# Substitutions in a minibinder against a Roadblock/LAMTOR2 domain protein

Target, a Roadblock/LAMTOR2 domain-containing protein from Gammaproteobacteria: MSTTCQDEIRSILRLLKTSTQSDIIGACVVSTDGYLMASQMSTEIDGDRFSSMCASLLALARQMLTEVDIGEMQQVMVMGSNGISVLTYAGQNSVLALTTSPKAIQGRVLMESKRAAREIRRILEGDE

Starting minibinder, 90 residues: SMAADIERFKRIIRRYVRAKKVEQAANGDEGNEEGLKPLLIRISFGGDRYLLLLVSTEGEVLESLPSNSLDTVLTIMNALRAEIEEVVAQ

Predicted complex (target, then binder):
Amino acid sequence: MSTTCQDEIRSILRLLKTSTQSDIIGACVVSTDGYLMASQMSTEIDGDRFSSMCASLLALARQMLTEVDIGEMQQVMVMGSNGISVLTYAGQNSVLALTTSPKAIQGRVLMESKRAAREIRRILEGDE
Amino acid sequence: SMAADIERFKRIIRRYVRAKKVEQAANGDEGNEEGLKPLLIRISFGGDRYLLLLVSTEGEVLESLPSNSLDTVLTIMNALRAEIEEVVAQ
């Protein structure tokens, strides 16, 4: 991924954290195999560990497809006591990962995640 | 029904957390509350389709529920989150 693409994606992540009032604590883009592509998270968070966790979560979610014929995954949300993590596909090979406070309005987080993921997809895969 | 689904998941949560407390005591790992808490996961597909998962701390799926209603799934998830916190605190 080029430096220009990385900078554009980082700008999207920064705006997502600041403009939504959705209590977004951190945002990153990871490859579907767990490689960190861009990040706007606290410096105390190990990005490589977080990326690996995202890949493991996606693998678990795919495992459930063998038991239920529902269709292609678009988003995975994990609800914890201290917050919510939302993973939204941003094209074939990348995922936008957001972490929020427990007080986040889930509908707004979902909408903002989908909008940002579409823009990131355009940067990574182009308009056409 | 939604009420029946909630009770089914709650029984599984109670059984799981209690078994984990016994395991932690046997391993001298008491006080690790996060190691007791199963995960609640929602997968969204196209066409307003959802799959709710209850997943162990080791990644095993303990129970699942397909649904075509986001409001139903979110209601169930909130109820189960409250149950997890309650059982862990016991």

The site centres on a target strand, M73 to G80, flanked by loops and by helices carrying L60 to L65 and Q106 to K114. The binder's first strand pairs with the target strand through the backbones of binder L40, R42 and S44. Binder I43 and F45 meet a hydrophobic patch on one side, while the binder's second helix covers target M77 and M79 on the other.

All structures and binding outcomes here are predictions, with no measurements behind them. Each round modifies the current lead, initially the starting design, and is compared with it.

## Round 1: S44N/F45Q

Logged S44N/F45Q. Predicted affinity for the target: worsened. Binder F45 lies against target L65 and I70 through M73, whereas Q45 reaches only target G71. The strand pairing also slips: binder N44 bonds to target E72 instead of Q74 and Q75, and binder L40 moves from target M79 to M77. The phenyl ring may help hold the register, though neither substitution is tested alone.

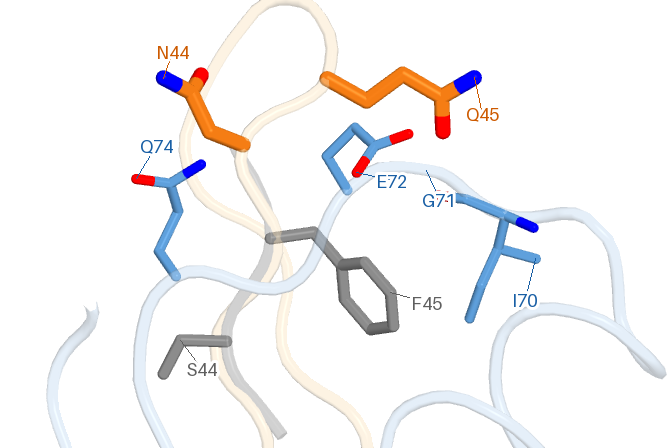
S44N/F45Q near target I70, G71, E72 and Q74, with the old binder laid onto the new pose (old side chains gray, new ones orange, target residues blue). In every panel, a dashed line is a polar contact in that particular model; the text counts only contacts that most of the models share.

## Round 2: A3P/G47D

Predicted binding to the target after A3P/G47D: improved. Position 3 in the binder's first helix and position 47 in a loop make no stable target contact before or after. Elsewhere, binder L74 gains target M77, while binder F45 loses target G71 and E72. The contacts offer no clear explanation. Both substitutions enter the current lead.

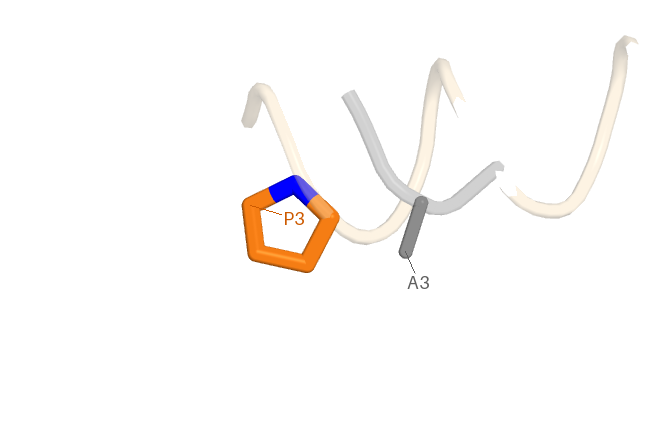
A3P, with no target residue near enough to draw.

## Round 3: S44D/G59N

The binder with S44D/G59N is expected to bind more avidly than the current lead. Binder D44 keeps the backbone bonds to target Q74 and Q75, and its carboxylate forms a salt bridge with target K114. In a binder loop, N59 rests against target L60, which glycine only grazes. Either change could be responsible, and both are carried forward.

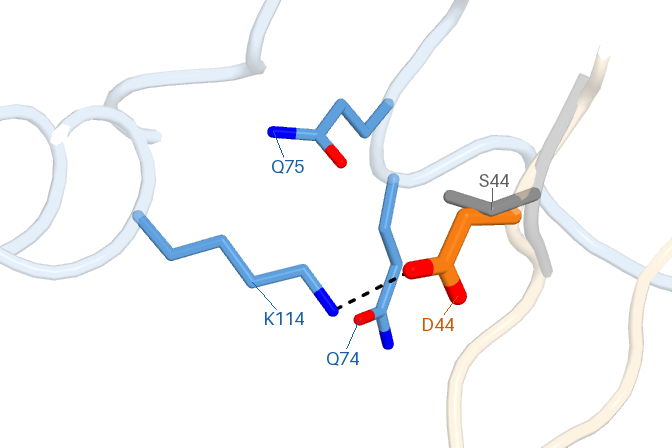
S44D with target Q74, Q75 and K114.

## Round 4: D44I/N78M

With D44I/N78M in place, the binder is predicted to fall far below the current lead, and no reliable complex emerges. Isoleucine puts a nonpolar group beside target Q75 and K114. On the binder's second helix, N78 touches target M79 and hydrogen-bonds to target Q106, a bond methionine is ill suited to replace. Either loss of polarity may matter.

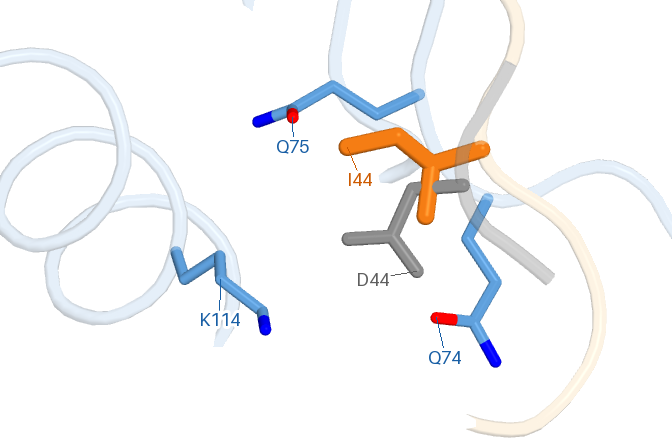
D44I with target Q74, Q75 and K114.

## Round 5: K37E/N78Q

Logged K37E/N78Q. Predicted affinity: greatly worsened, with no dependable binding geometry. Binder K37, a loop residue that hydrogen-bonds to target S81, has its charge reversed. Binder Q78 retains an amide but carries it one carbon farther out, which might spoil the fit to target Q106.

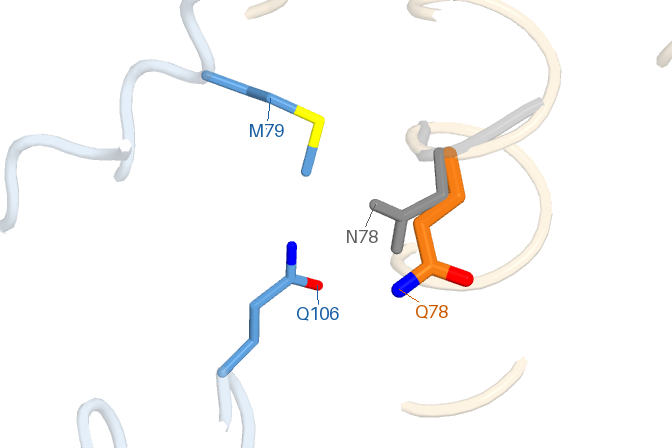
N78Q laid onto the earlier design's pose, beside target M79 and Q106.

## Round 6: D44L/F45H

Computed binding after D44L/F45H: reduced. Binder L44 preserves the strand pairing but has no charge to offer target K114. Binder H45 gains a hydrogen bond to the backbone of target G71 while losing target L65, E72 and M73. As in round 1, a more polar residue here covers less of the hydrophobic patch, a plausible cost.

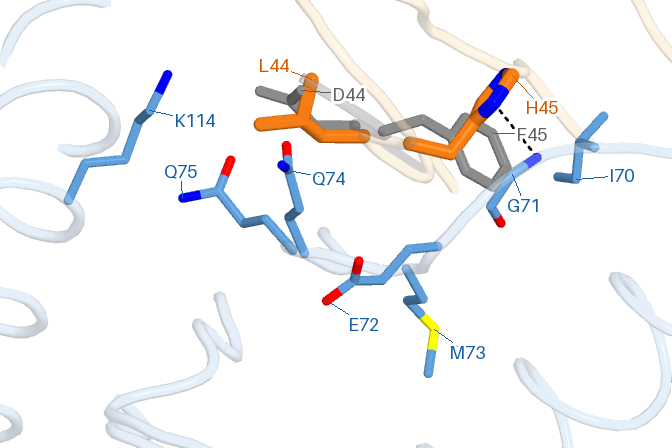
D44L/F45H with target I70 through Q75 and K114.

## Round 7: I43K/R81H

The binder with I43K/R81H is expected to bind far less avidly than the current lead, and it cannot be placed reliably. Binder I43 sits against target L65 and M73, where burying a lysine charge would probably be costly. R81H also shortens a second-helix side chain that lies on target M79, so the blame may be shared.

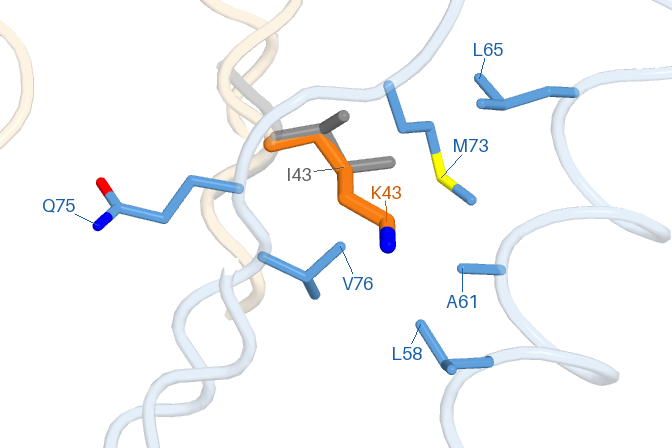
I43K laid onto the earlier design's pose, among target A61, L65, M73 and V76.

## Round 8: I43W/R81H

With I43W/R81H in place, the binder is modelled to underperform the current lead by a wide margin. Binder W43 keeps target M73 and reaches target L60, A61, I70 and V76, but gives up L65. Binder H81 still touches target M79. The indole may be too bulky despite its wider reach, although R81H, shared with round 7, could account for both results.

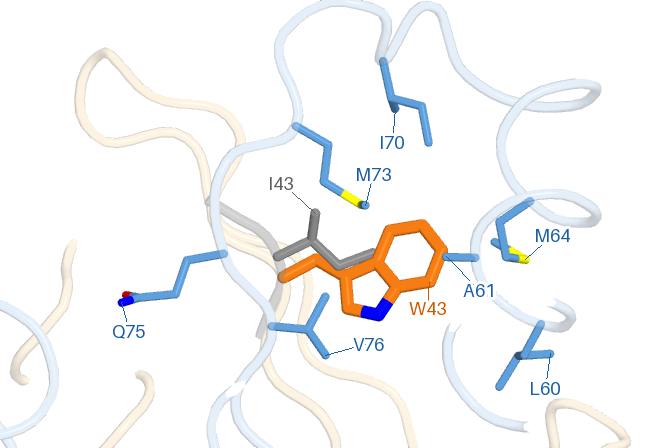
I43W among target L60, A61, I70, M73 and V76.

## Round 9: L51I/R81Q

Logged L51I/R81Q. Predicted affinity: sharply worsened. On the binder's second strand, I51 keeps target I70 and adds V68. Binder Q81 keeps target M79 and adds G80, while binder I43 loses target L65. These modest changes do not explain so large a drop. The loss of arginine at binder position 81 is again a suspect.

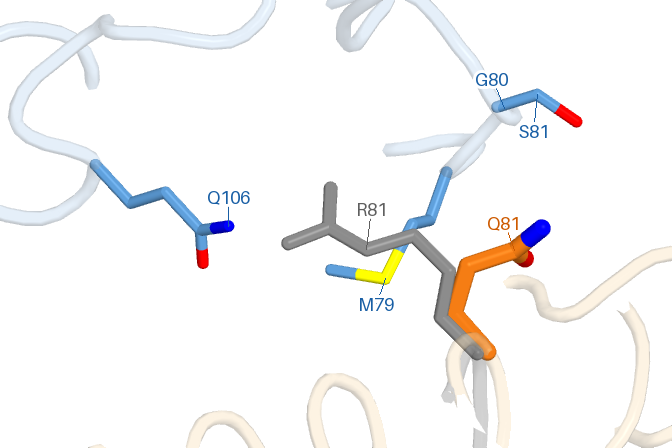
R81Q with target M79, G80, S81 and Q106.

## Round 10: L70R/M77R

Modelled binding after L70R/M77R: greatly reduced, leaving no trustworthy pose. Both positions belong to the binder's second helix. In the current lead, binder L70 just brushes target L110, and binder M77 nestles against target M77 and M79. Charged arginines probably suit this nonpolar surface poorly.

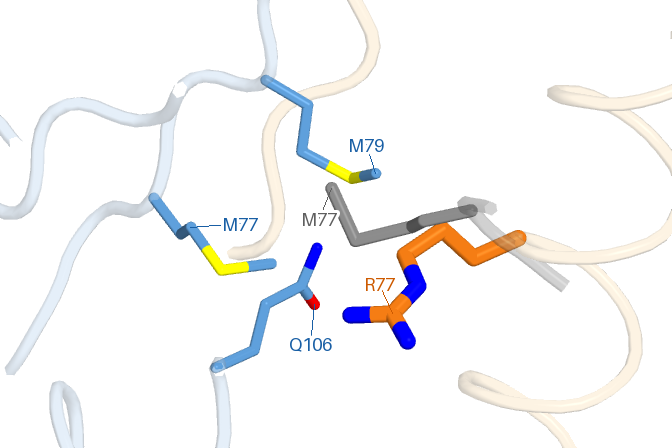
Binder M77R with target M77, M79 and Q106.

## Round 11: I41M/D44F

The binder with I41M/D44F is predicted to bind much less avidly than the current lead. Its first strand shifts register. Binder I41 only skims the target strand, but M41 takes over the backbone bond to target M79 from binder L40. Binder F44 leaves target Q74, Q75 and K114 for target A61, M64 and V76. The ring may favor that hydrophobic face at the expense of the original pairing.

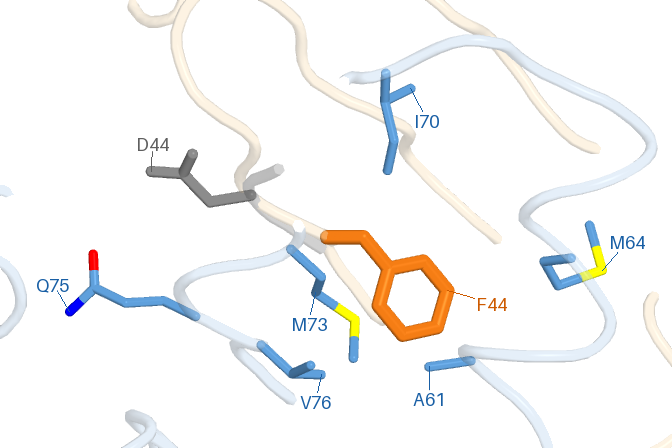
D44F near target A61, M64 and V76, with the old binder laid onto the new pose.

## Round 12: N59F/R81L

With N59F/R81L in place, the binder is computed to trail the current lead badly. Binder F59 trades target L60 for S56 and L57. Binder L81 spreads over target M79, G80 and S81, and binder I43 loses target L65. Histidine, glutamine and leucine can all reach target M79, so arginine may contribute through its length or charge, though it is never replaced alone.

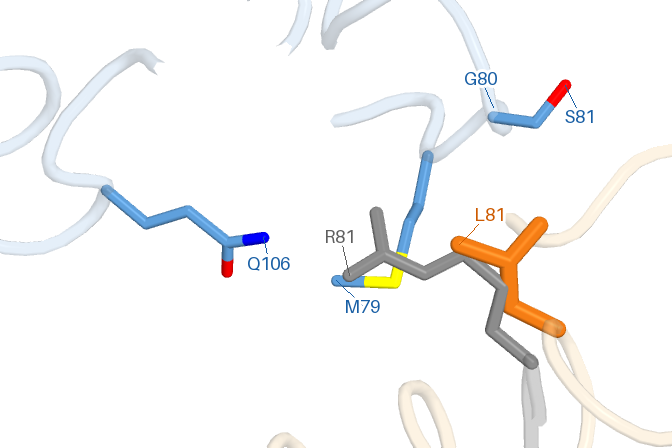
R81L with target M79, G80, S81 and Q106.

## Round 13: R42V/M77W

Logged R42V/M77W. Predicted affinity: worsened. Binder V42 retains its backbone bond to target M77 but loses the hydrogen bond to target Q75 and the contact with target L110. Binder W77 adds target I84 and Q106, while its helix neighbours L74 and E85 lose contacts with target M77 and S81, respectively. Valine may be too short, or tryptophan may crowd the helix.

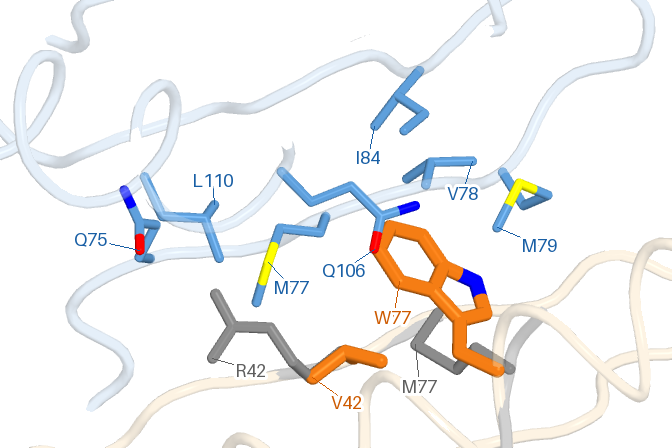
R42V/M77W with target Q75, M77, M79, I84, Q106 and L110.

## Round 14: R42P/E85I

Predicted binding after R42P/E85I: severely reduced, with no credible docked arrangement. Proline lacks a backbone NH and fits strands poorly, so it probably disrupts pairing with target M77. On the binder's second helix, E85I also removes the carboxylate that can hydrogen-bond to target S81.

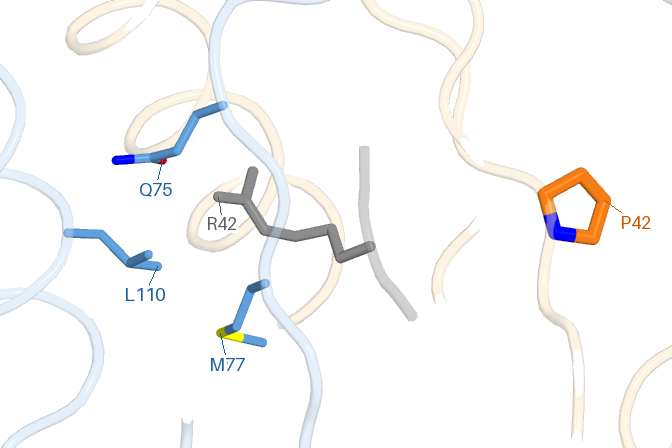
R42P laid onto the earlier design's pose, beside target Q75, M77 and L110.

## Round 15: D44Y/L74Y

The binder with D44Y/L74Y is expected to bind far less avidly than the current lead. Binder Y44 maintains the strand pairing without the salt bridge. Binder Y74 meets target Q106 in place of M77 and L110. Binder N78 loses its bond to target Q106, and binder R42 loses target Q75 and L110. A bulky ring at binder position 74 may unsettle this whole cluster.

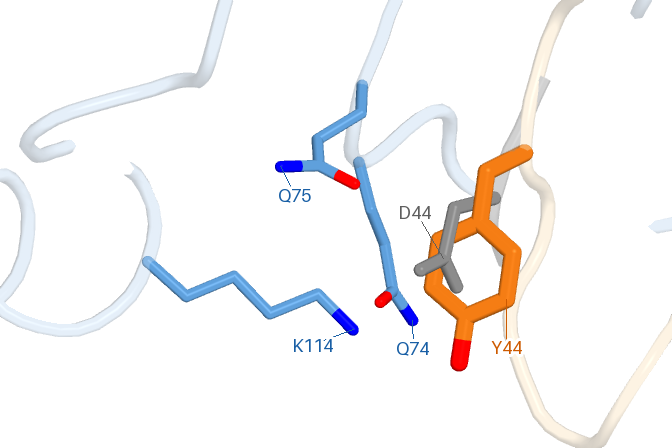
D44Y with target Q74, Q75 and K114.

## Round 16: L51M/N78H

With L51M/N78H in place, the binder is predicted to fall far short of the current lead, and its placement is uncertain. The substitutions alter the side chains facing target I70 and target M79 and Q106, respectively. Methionine, glutamine and histidine at binder position 78 all accompany loss of a reliable pose, each with a different partner substitution. This suggests a specific fit for asparagine.

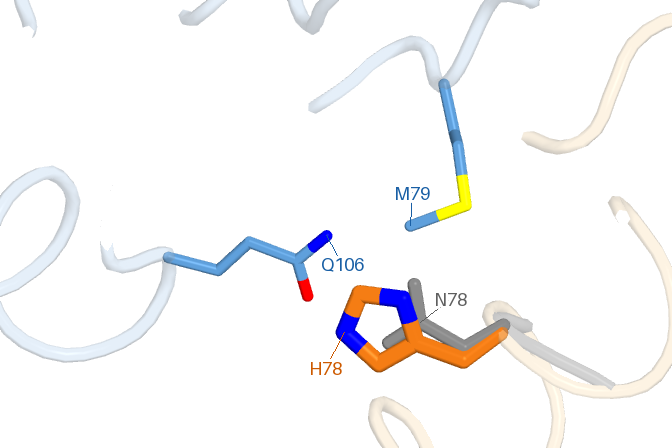
N78H laid onto the earlier design's pose, beside target M79 and Q106.

## Round 17: R42M/V61A

Logged R42M/V61A. Predicted affinity: improved. Binder M42 gives up the hydrogen bond to target Q75 but keeps the backbone pairing and the packing against target M77 and L110. Methionine plausibly supplies the reach that valine lacks, without arginine's charge. Binder loop residue A61 largely withdraws from target M64, which binder L53 now contacts. Their effects cannot be separated, and both substitutions join the current lead.

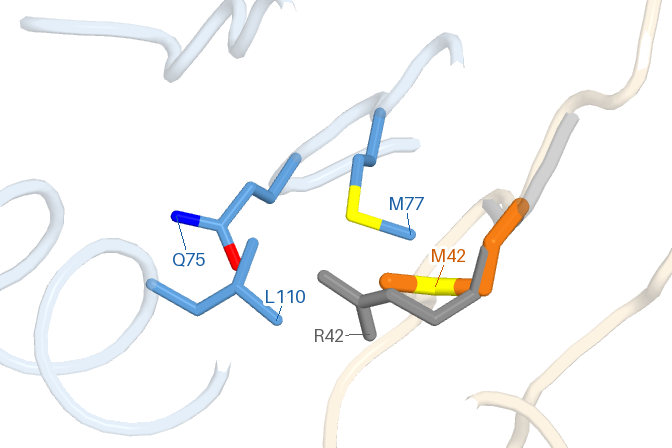
R42M with target Q75, M77 and L110.

## Round 18: V22A/D44S

Computed binding after V22A/D44S: essentially unchanged. Position 22, in the binder's first helix, has no lasting target contact in either form. Binder S44 keeps the backbone bonds to target Q74 and Q75 but loses the salt bridge to target K114. That bridge therefore seems dispensable here, a caution against crediting it for round 3. The current lead stands.

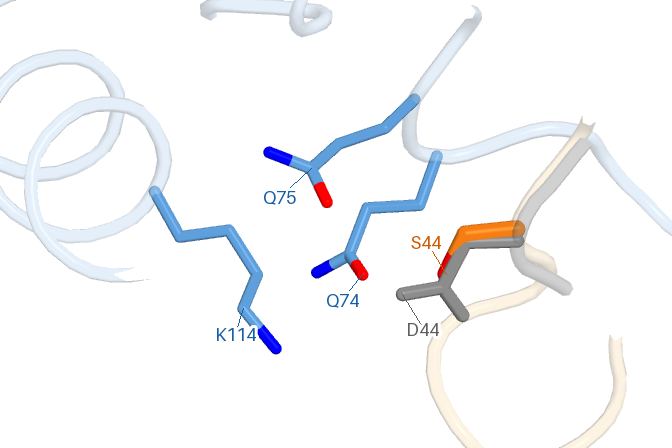
D44S with target Q74, Q75 and K114.

## Round 19: K20Q/E60K

The binder with K20Q/E60K is expected to bind about as avidly as the current lead. Binder position 20, in the first helix, stays out of the interface. Binder loop residue E60 only grazes target M64, and K60 makes no persistent contact. Both charge changes are probably too peripheral to matter, and neither is kept.

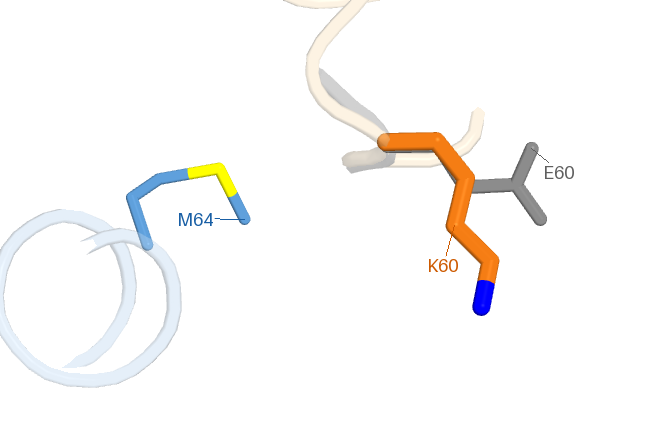
E60K with target M64.

## The best design and what the target wants

The best design comes from round 17. It carries A3P/R42M/S44D/G47D/G59N/V61A and is predicted to bind far better than the starting design.

Final sequence: SMPADIERFKRIIRRYVRAKKVEQAANGDEGNEEGLKPLLIMIDFGDDRYLLLLVSTENEALESLPSNSLDTVLTIMNALRAEIEEVVAQ

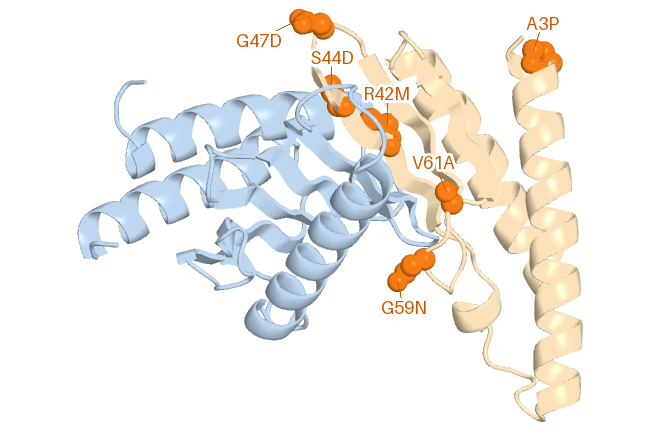
The final complex, with the target pale blue, the binder pale orange and side chains that differ from the start shown as orange spheres.

The predictions favor a binder strand whose positions 40, 42 and 44 pair with target M79, M77 and Q74/Q75. Because substitutions come in pairs, individual side-chain preferences remain inferences. Binder position 42 appears to suit a long, flexible residue such as methionine that reaches target L110. Binder position 44 does well with aspartate or serine. Binder I43 and F45 supply an aliphatic side chain and a nonpolar ring for the patch around target L65, I70 and M73.

On the binder's second helix, the predictions favor L70, L74 and M77 against the nonpolar surface of target M77, M79 and L110. They also favor keeping binder N78 for its bond to target Q106, binder R81 over target M79, and binder K37 and E85 as polar partners for target S81.

They disfavor proline in the pairing strand, new charges on either hydrophobic surface, polar replacements for binder F45, large hydrophobic residues at binder position 44, and bulky rings at binder positions 43, 74 and 77. Touching more of the target is not enough: several side chains that extend their reach belong to designs with weaker predicted binding.